Side-chain preferences of a minibinder against a DUF2624 domain-containing protein

The target is a DUF2624 domain-containing protein from Bacillales, and the sequence studied may represent a single domain of it. The site is mostly helical and brings together the two ends of the chain, combining aromatic side chains with lysines and polar groups.

Target sequence: MNPFVQQFINQKLKTITVDELLKHAKNYNINLSQAEAAKIITILKAEKNISIDNDEQHRNIIKKIGKEVNVNLAKKANELLRQFKK

Starting sequence of the 89-residue minibinder: SRKRARIARIERISGDLQAADPKRDLAGLEKAARESLVTFGVKENQQEFFAKFLMERFASDDPKTRQRAKNRLMTELGRQLRILREALA

Folding the sequences together gives this model.
């Protein structure tokens, strides 16, 4: 585990705004509405500590996105996560 | 030795980060930040992601945001130095 990656990710997820998420989604060619971004941020902030190595936690977050936002965004998020973890 | 070479590299990067002023040398900060990510063992496909977020913070108008970003790099560089120096003792 890389402590810099872990600390950086946790800080970023706690401070991320709707505008920042929309900007990143645009960079990855993901169409994301303001309402959808707000829901994703709520899901992410509900986790007190996101562990970079906790695959079960990651799957649960993706499942919540599919249930509470939409399935296509969950699929895209899952693919981005797989590429990031490679 | 490989450990001594790593120590020298980390010491140089730490000095570059300490000396860099985001208002005067953002490019120097970027270079040092990217070199830090390499020495931290951040995966190549993740380096651009973290470099982009670090540079956004270095370009922030808020001095606390700029200093926190620098401090996160300095903290990990310091941790690696301590581990390497201890291994040579």
């Amino acid at each position: 585990m890389n402590p810099f990656v872990q600390q950086f990710i946790n800080q970023k997820l706690k401070t991320i705004t709707v505008d920042e998420l929309l900007k990143h989604a645009k960079n990855y060619n993901i169409n994301l509405s303001q309402a959808e971004a707000a829901k994703i941020i709520t899901i992410l902030k509900a986790e007190k500590n996101i562990s970079i190595d906790n695959d079960e936690q990651h799957r649960n977050i993706i499942k919540k996105i599919g249930k509470e936002v939409n399935v296509n965004l969950a699929k895209k998020a899952n693919e981005l996560l797989r590429q990031f973890k490679k | 030795s490989r450990k001594r070479a790593r120590i020298a590299r980390i010491e140089r990067i730490s000095g570059d980060l300490q000396a860099a002023d985001p208002k005067r040398d953002l490019a120097g900060l970027e270079k040092a930040a990217r070199e830090s990510l390499v020495t931290f063992g951040v995966k190549e496909n993740q380096q651009e992601f973290f470099a982009k977020f670090l540079m956004e913070r270095f370009a922030s108008d808020d001095p606390k945001t700029r200093q926190r970003a620098k401090n996160r790099l300095m903290t990990e560089l310091g941790r690696q130095l301590r581990i390497l120096r201890e291994a040579l003792a």

In the starting complex, helices 2 and 4 of the binder lie against target F4. Helix 3 covers target V5, F8 and F84 and extends toward target K12. The start of this helix and the loop before it form hydrogen bonds with the backbone of target Q83, F84 and K85.

All structures and outcomes described here are model predictions, not experimental results. Each trial applies one or more swaps to the best design so far and is compared with that design. Swaps always refer to the binder, and target residues are identified as such.

1. K43Q/L54S is likely a major setback. Beforehand, binder K43 reaches from its loop to hydrogen-bond with the backbone of target K85, while L54 on helix 3 only grazes target F4 and F8. The variant cannot be placed reliably on the target. Either the shorter, uncharged loop residue or the loss of a hydrophobic helix residue could be responsible.

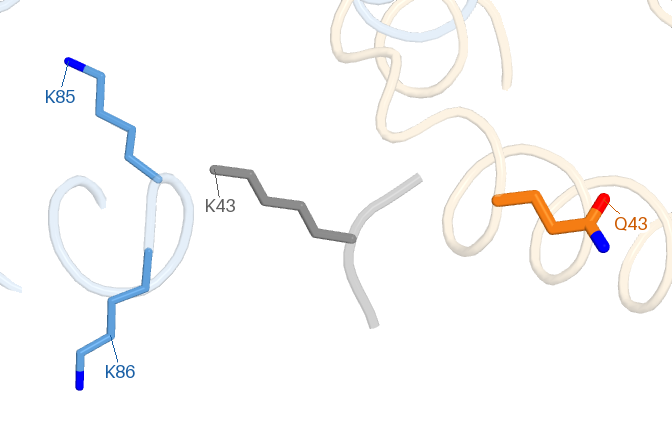
K43Q near target K85 and K86, with the variant laid onto the earlier design's pose, the old side chain in gray, the new one in orange and target residues in blue. In every panel, a dashed line is a polar contact in that particular model; the text goes by what most predictions agree on, which may be fewer bonds.

2. What Q46S/F53H produces is much weaker predicted binding. Both positions lie on helix 3, where Q46 rests against target F84 and bonds to its backbone, and F53 contacts target F8, K12 and H24. No dependable bound arrangement emerges for the variant. Serine may be too short to do the work of glutamine, but its effect cannot be separated from that of the histidine.

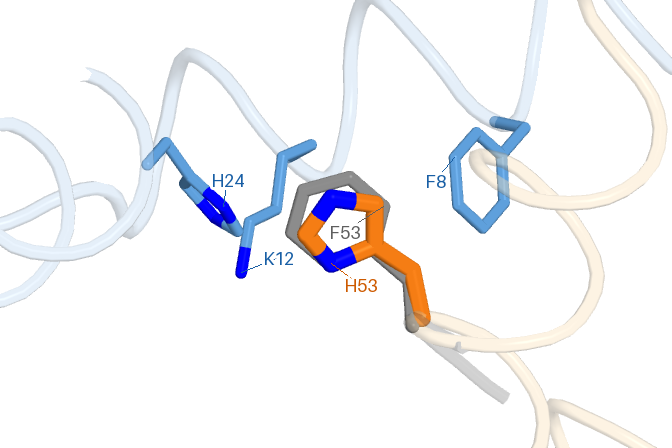
F53H with target F8, K12 and H24.

3. The modelled grip of the G41S variant on the target loosens sharply. Binder G41, in the loop, makes only glancing contact with target N2, and the variant's position is uncertain, so the contacts do not explain the loss. Glycine adopts backbone angles that are costly for other residues, and the loop may depend on this freedom.

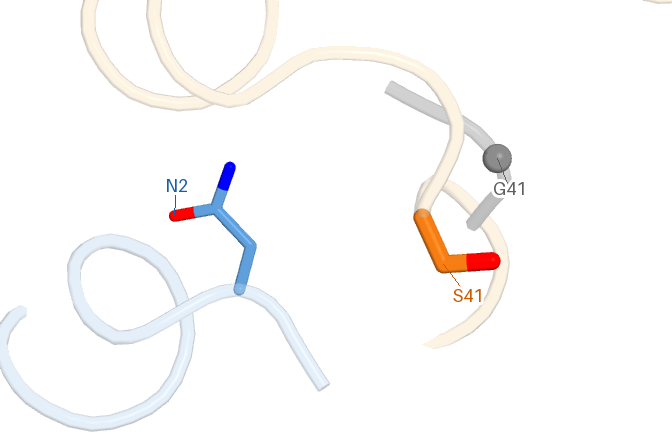
G41S beside target N2.

4. Predicted binding by the Q46I/R57T variant trails that of the best design so far. Threonine removes a positive charge on helix 3 that sits close to target K12, which in principle relieves repulsion. Isoleucine, however, lacks the amide with which Q46 bonds to the backbone of target F84. The new contacts are unresolved, and neither swap can be blamed individually.

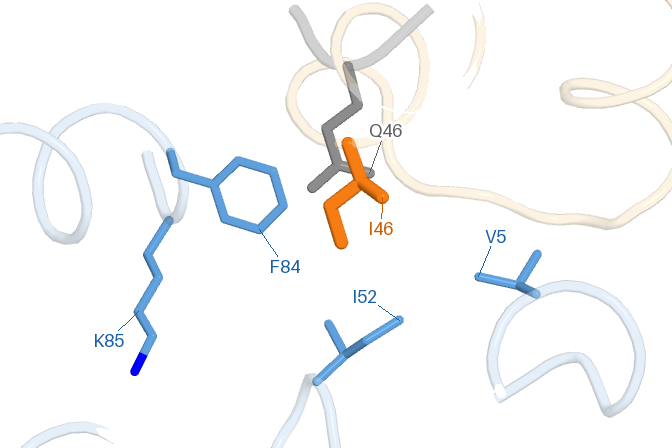
Q46I among target V5, I52, F84 and K85.

5. Carrying F53T, the computed complex appears about as stable as that of the best design so far. Threonine keeps contact with target F8 but gives up the ring's contacts with target K12 and H24. These apparently contribute little on balance, though the swap offers no gain and is not retained.

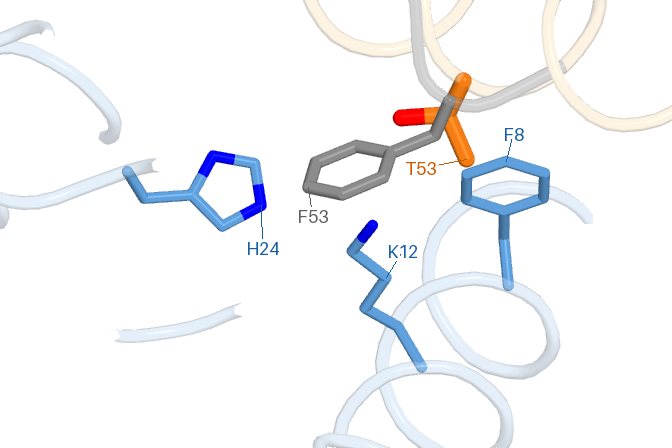
F53T with target F8, K12 and H24.

6. The expected effect of V42N on binding is strongly detrimental. Binder V42 lies in the loop against target V5, pairing two small hydrophobic side chains. With asparagine, no convincing complex is obtained. A plausible reason is that the amide would have to shed water to occupy a nonpolar spot.

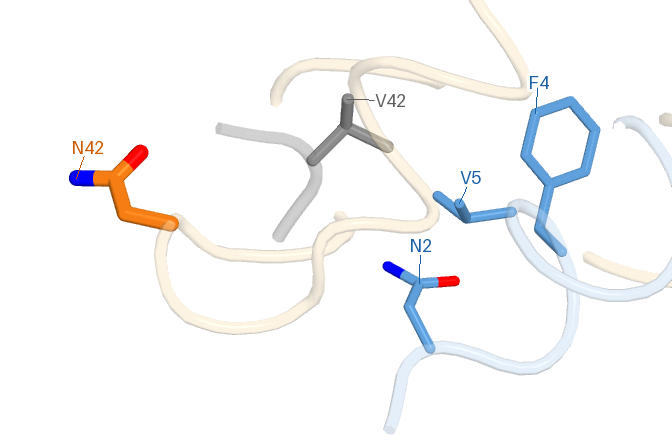
V42N, laid onto the earlier design's pose, with target N2, F4 and V5.

7. Q46I/M74L is likely a setback. Binder M74, on helix 4, has no persistent contact with the target, whereas Q46I again removes the group that bonds to target F84. The variant has no well-defined placement. Suspicion falls on the swap shared with trial 4, although an effect of M74L on the binder's fold is not excluded.

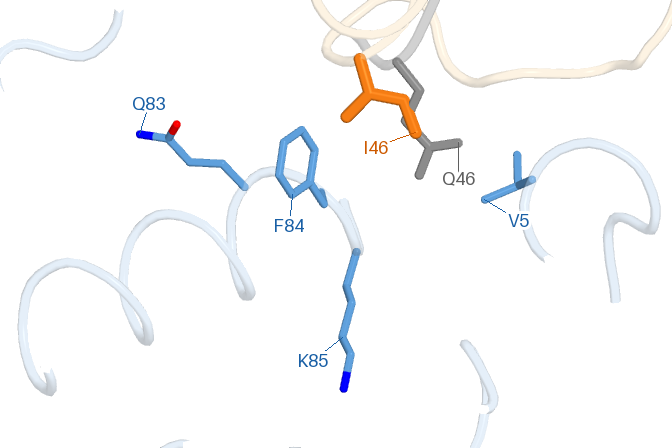
Q46I with target V5, Q83, F84 and K85.

8. What Q46L produces is weaker predicted binding. Here position 46 changes alone, and the bound arrangement again becomes uncertain. Leucine is close to glutamine in size and well suited to a helix, but its side chain cannot form hydrogen bonds. This suggests that the bond to the backbone of target F84 matters beyond simple packing.

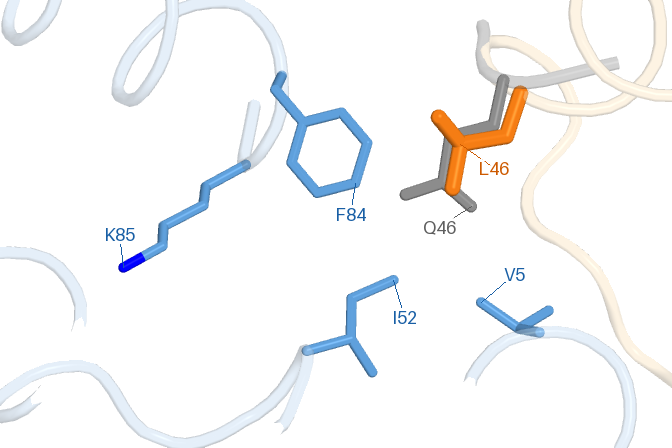
Q46L among target V5, I52, F84 and K85.

9. The computed grip of the F50W variant on the target loosens. Binder F50, on helix 3, sits among target V5, F8 and F84, linking both ends of the target chain. Tryptophan preserves aromatic character but may be too bulky for this space, an inference that the poorly defined complex cannot confirm. The starting design remains the best so far.

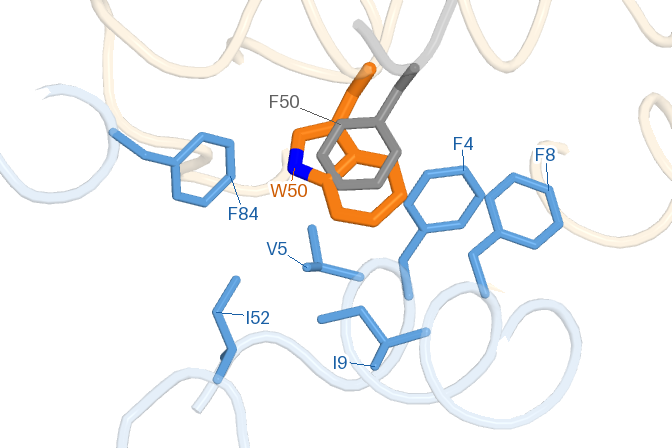
F50W surrounded by target F4, V5, F8, I9, I52 and F84.

10. Predicted binding by the R72L variant surpasses that of the best design so far. On helix 4, arginine both touches and hydrogen-bonds to target Q11, and leucine keeps only the packing. Elsewhere, the backbone of binder G41 gains a bond to target N2, binder F49 meets target F8, and binder T75 meets target Q7. A compact nonpolar residue may let the surfaces settle closer than a long, charged one does. R72L is carried forward.

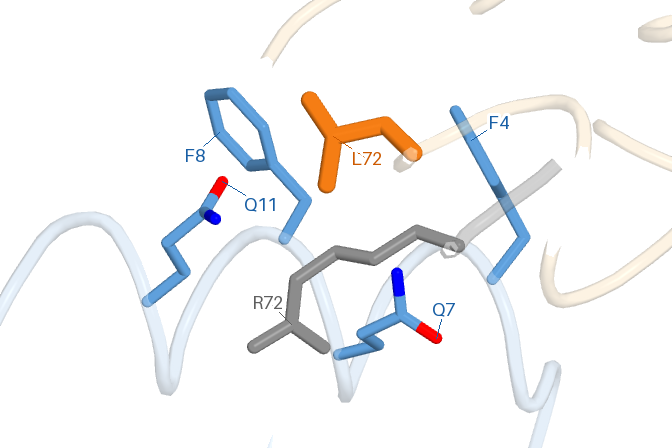
R72L facing target F4, Q7, F8 and Q11.

11. Carrying N45W, the modelled complex appears less stable than that of the best design so far. In that design, N45 near the start of helix 3 bonds to the backbone of target Q83 and F84 and leans on target K86. Tryptophan lies against all of these but bonds to the backbone of target K86 instead. The added surface seems not to repay the loss of the original hydrogen bonds.

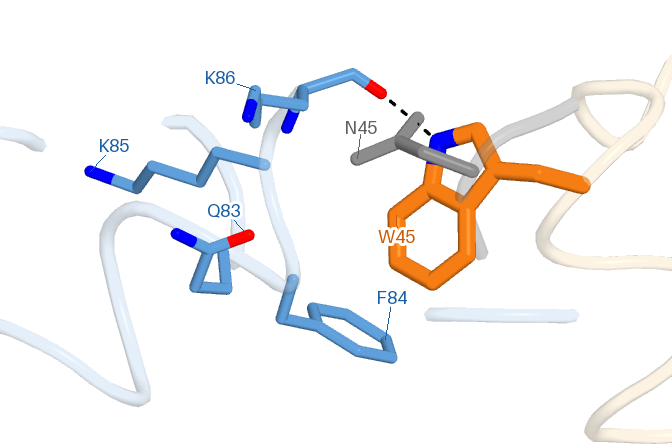
N45W alongside target Q83, F84, K85 and K86.

12. The predicted effect of L37K on binding is severely detrimental. Binder L37, on helix 2, joins binder F40, L73 and E76 around target F4. The lysine variant finds no reliable seat on the target, probably because a charged group is a poor substitute in this largely hydrophobic enclosure.

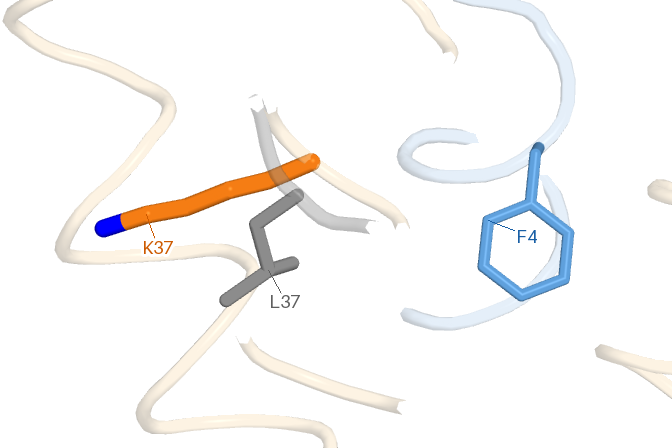
L37K next to target F4.

13. N45H/R68T is likely an improvement. Like asparagine, histidine bonds to the backbone of target Q83 and F84 and rests against target K86. On helix 4, R68 has no lasting contact with the target, and the threonine replacing it just brushes target Q11. Such similar contacts neither explain the gain nor show which swap supplies it. Both are carried forward with R72L.

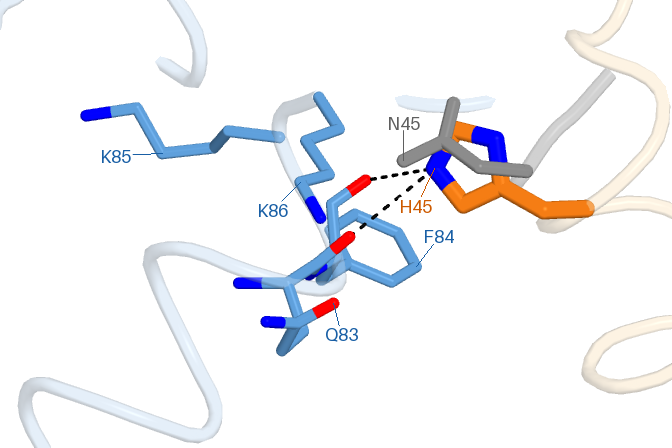
N45H alongside target Q83, F84, K85 and K86.

14. What F53V produces is essentially unaltered predicted binding. Valine still touches target F8 but no longer reaches target K12. Binder H45 also loses its bond to target Q83, and binder F49 its contact with target F8, without evident cost. As in trial 5, a smaller residue seems sufficient, but the swap is not kept.

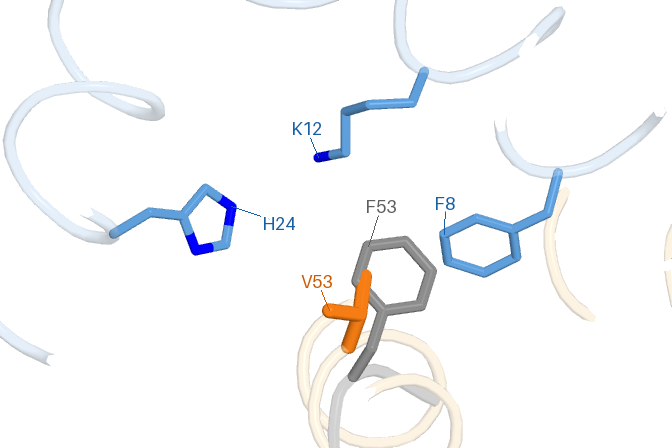
F53V with target F8, K12 and H24.

15. The modelled grip of the Q46V/R57I variant on the target loosens. Valine stays against target F84 without bonding to its backbone. Isoleucine contacts target F8 and removes the like charge near target K12, but forfeits a salt bridge to target E20. The surrounding interface also shifts: binder F49 moves from target F8 to target Y28, and binder F53 and L54 gain contact with target H24 and F8 respectively. Meanwhile, binder G41 loses its bond to target N2, and binder F50 parts from target F4. The result agrees with a need for glutamine at position 46, without isolating it.

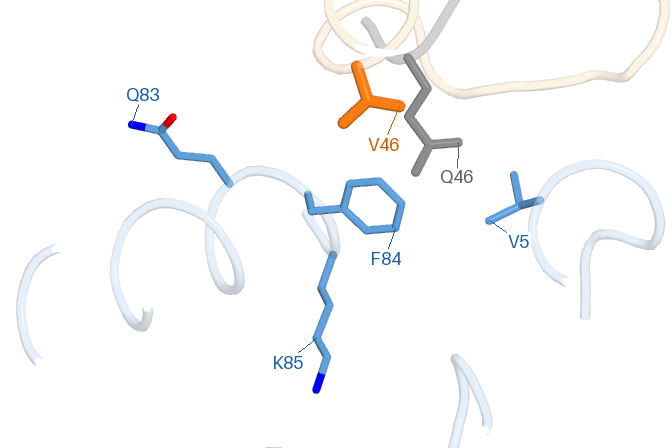
Q46V with target V5, Q83, F84 and K85.

16. Predicted binding by the H45W/T75A variant falls far behind that of the best design so far. The swaps replace the histidine that bonds to target Q83 and F84 and shorten the helix 4 residue that touches target Q7. No trustworthy complex results. Tryptophan at position 45 is also unfavorable in trial 11, but the share due to T75A is unknown.

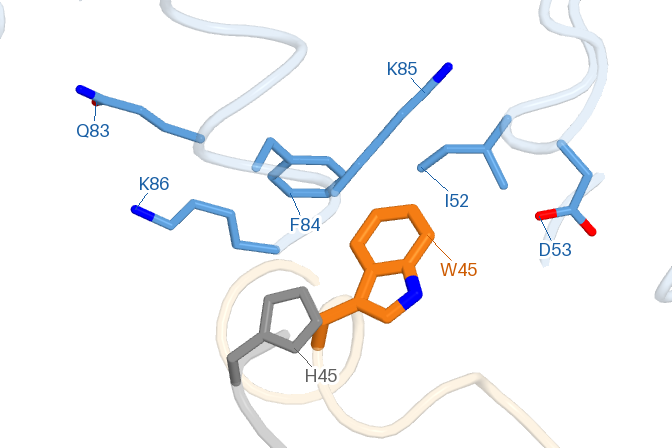
H45W with target I52, D53 and Q83 through K86.

17. Carrying F53I, the computed complex appears about as stable as that of the best design so far. Isoleucine maintains contact with target F8 but not target K12, while binder F49 loses touch with target F8 and binder T75 with target Q7. Uncharged residues of quite different shapes thus seem interchangeable here, and the swap is not retained.

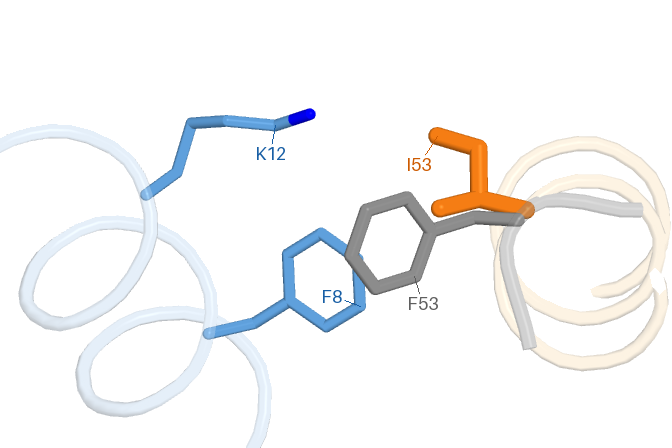
F53I with target F8 and K12.

18. The expected effect of F53E on binding is favorable. Glutamate still lies against target F8 and now forms a salt bridge with target K12. Binder L54 and R57 also come against target F8, while binder G41, F49 and T75 lose their respective interactions with target N2, F8 and Q7. Since threonine, valine and isoleucine bring no gain, the benefit probably comes from complementary charge rather than removal of the ring. The swap is kept.

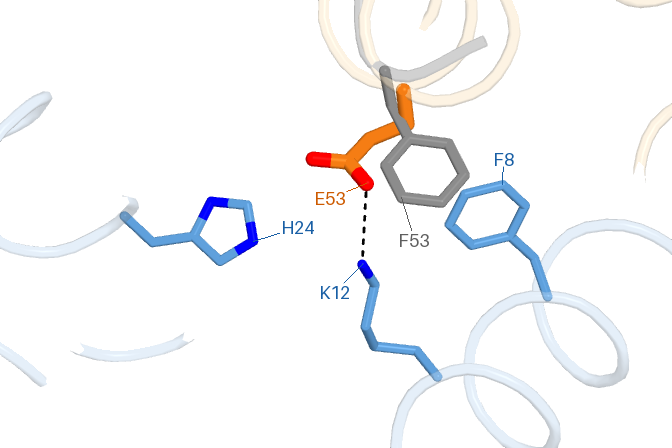
F53E with target F8, K12 and H24.

The best design overall carries N45H/F53E/R68T/R72L and is predicted to bind far better than the starting design.

Final sequence: SRKRARIARIERISGDLQAADPKRDLAGLEKAARESLVTFGVKEHQQEFFAKELMERFASDDPKTRQTAKNLLMTELGRQLRILREALA

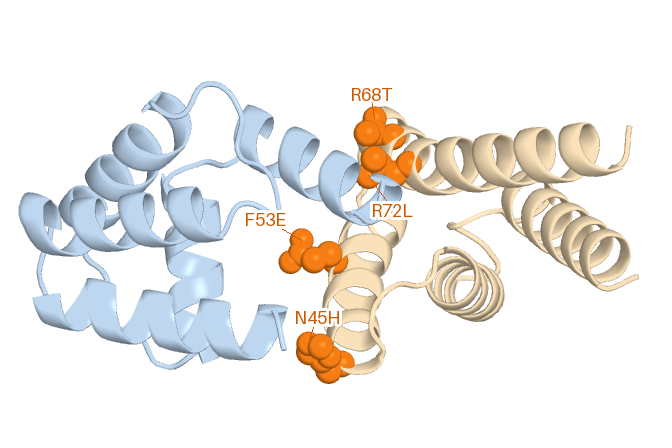
The whole final complex, with the target in pale blue, the binder in pale orange and the side chains that differ from the start as orange spheres.

The predictions favor a hydrophobic center fitted to target F4, V5, F8 and F84. In the final design, binder L37, F40 and L73 surround target F4, binder F49 rests on target F84, and binder F50 spans the whole patch. At its margin, leucine is preferred to arginine at binder position 72, where it ends up against target Q7 and F8.

Around this center, the predictions favor specific polar partners. Binder K43, H45 and Q46 hold the backbone of the target's C-terminal end, with the clearest support for glutamine at 46. Histidine and asparagine both serve at 45, although the gain with histidine is seen only together with T68. Binder position 53 tolerates several uncharged residues but does best with glutamate opposite target K12, and binder E56 similarly pairs with target K23.

The swaps predicted to be worth avoiding are lysine at binder position 37, aliphatic residues at 46 and tryptophan at 45 or 50. The binder's loop is best left with G41 and V42, since even a small polar replacement at either carries a large computed penalty.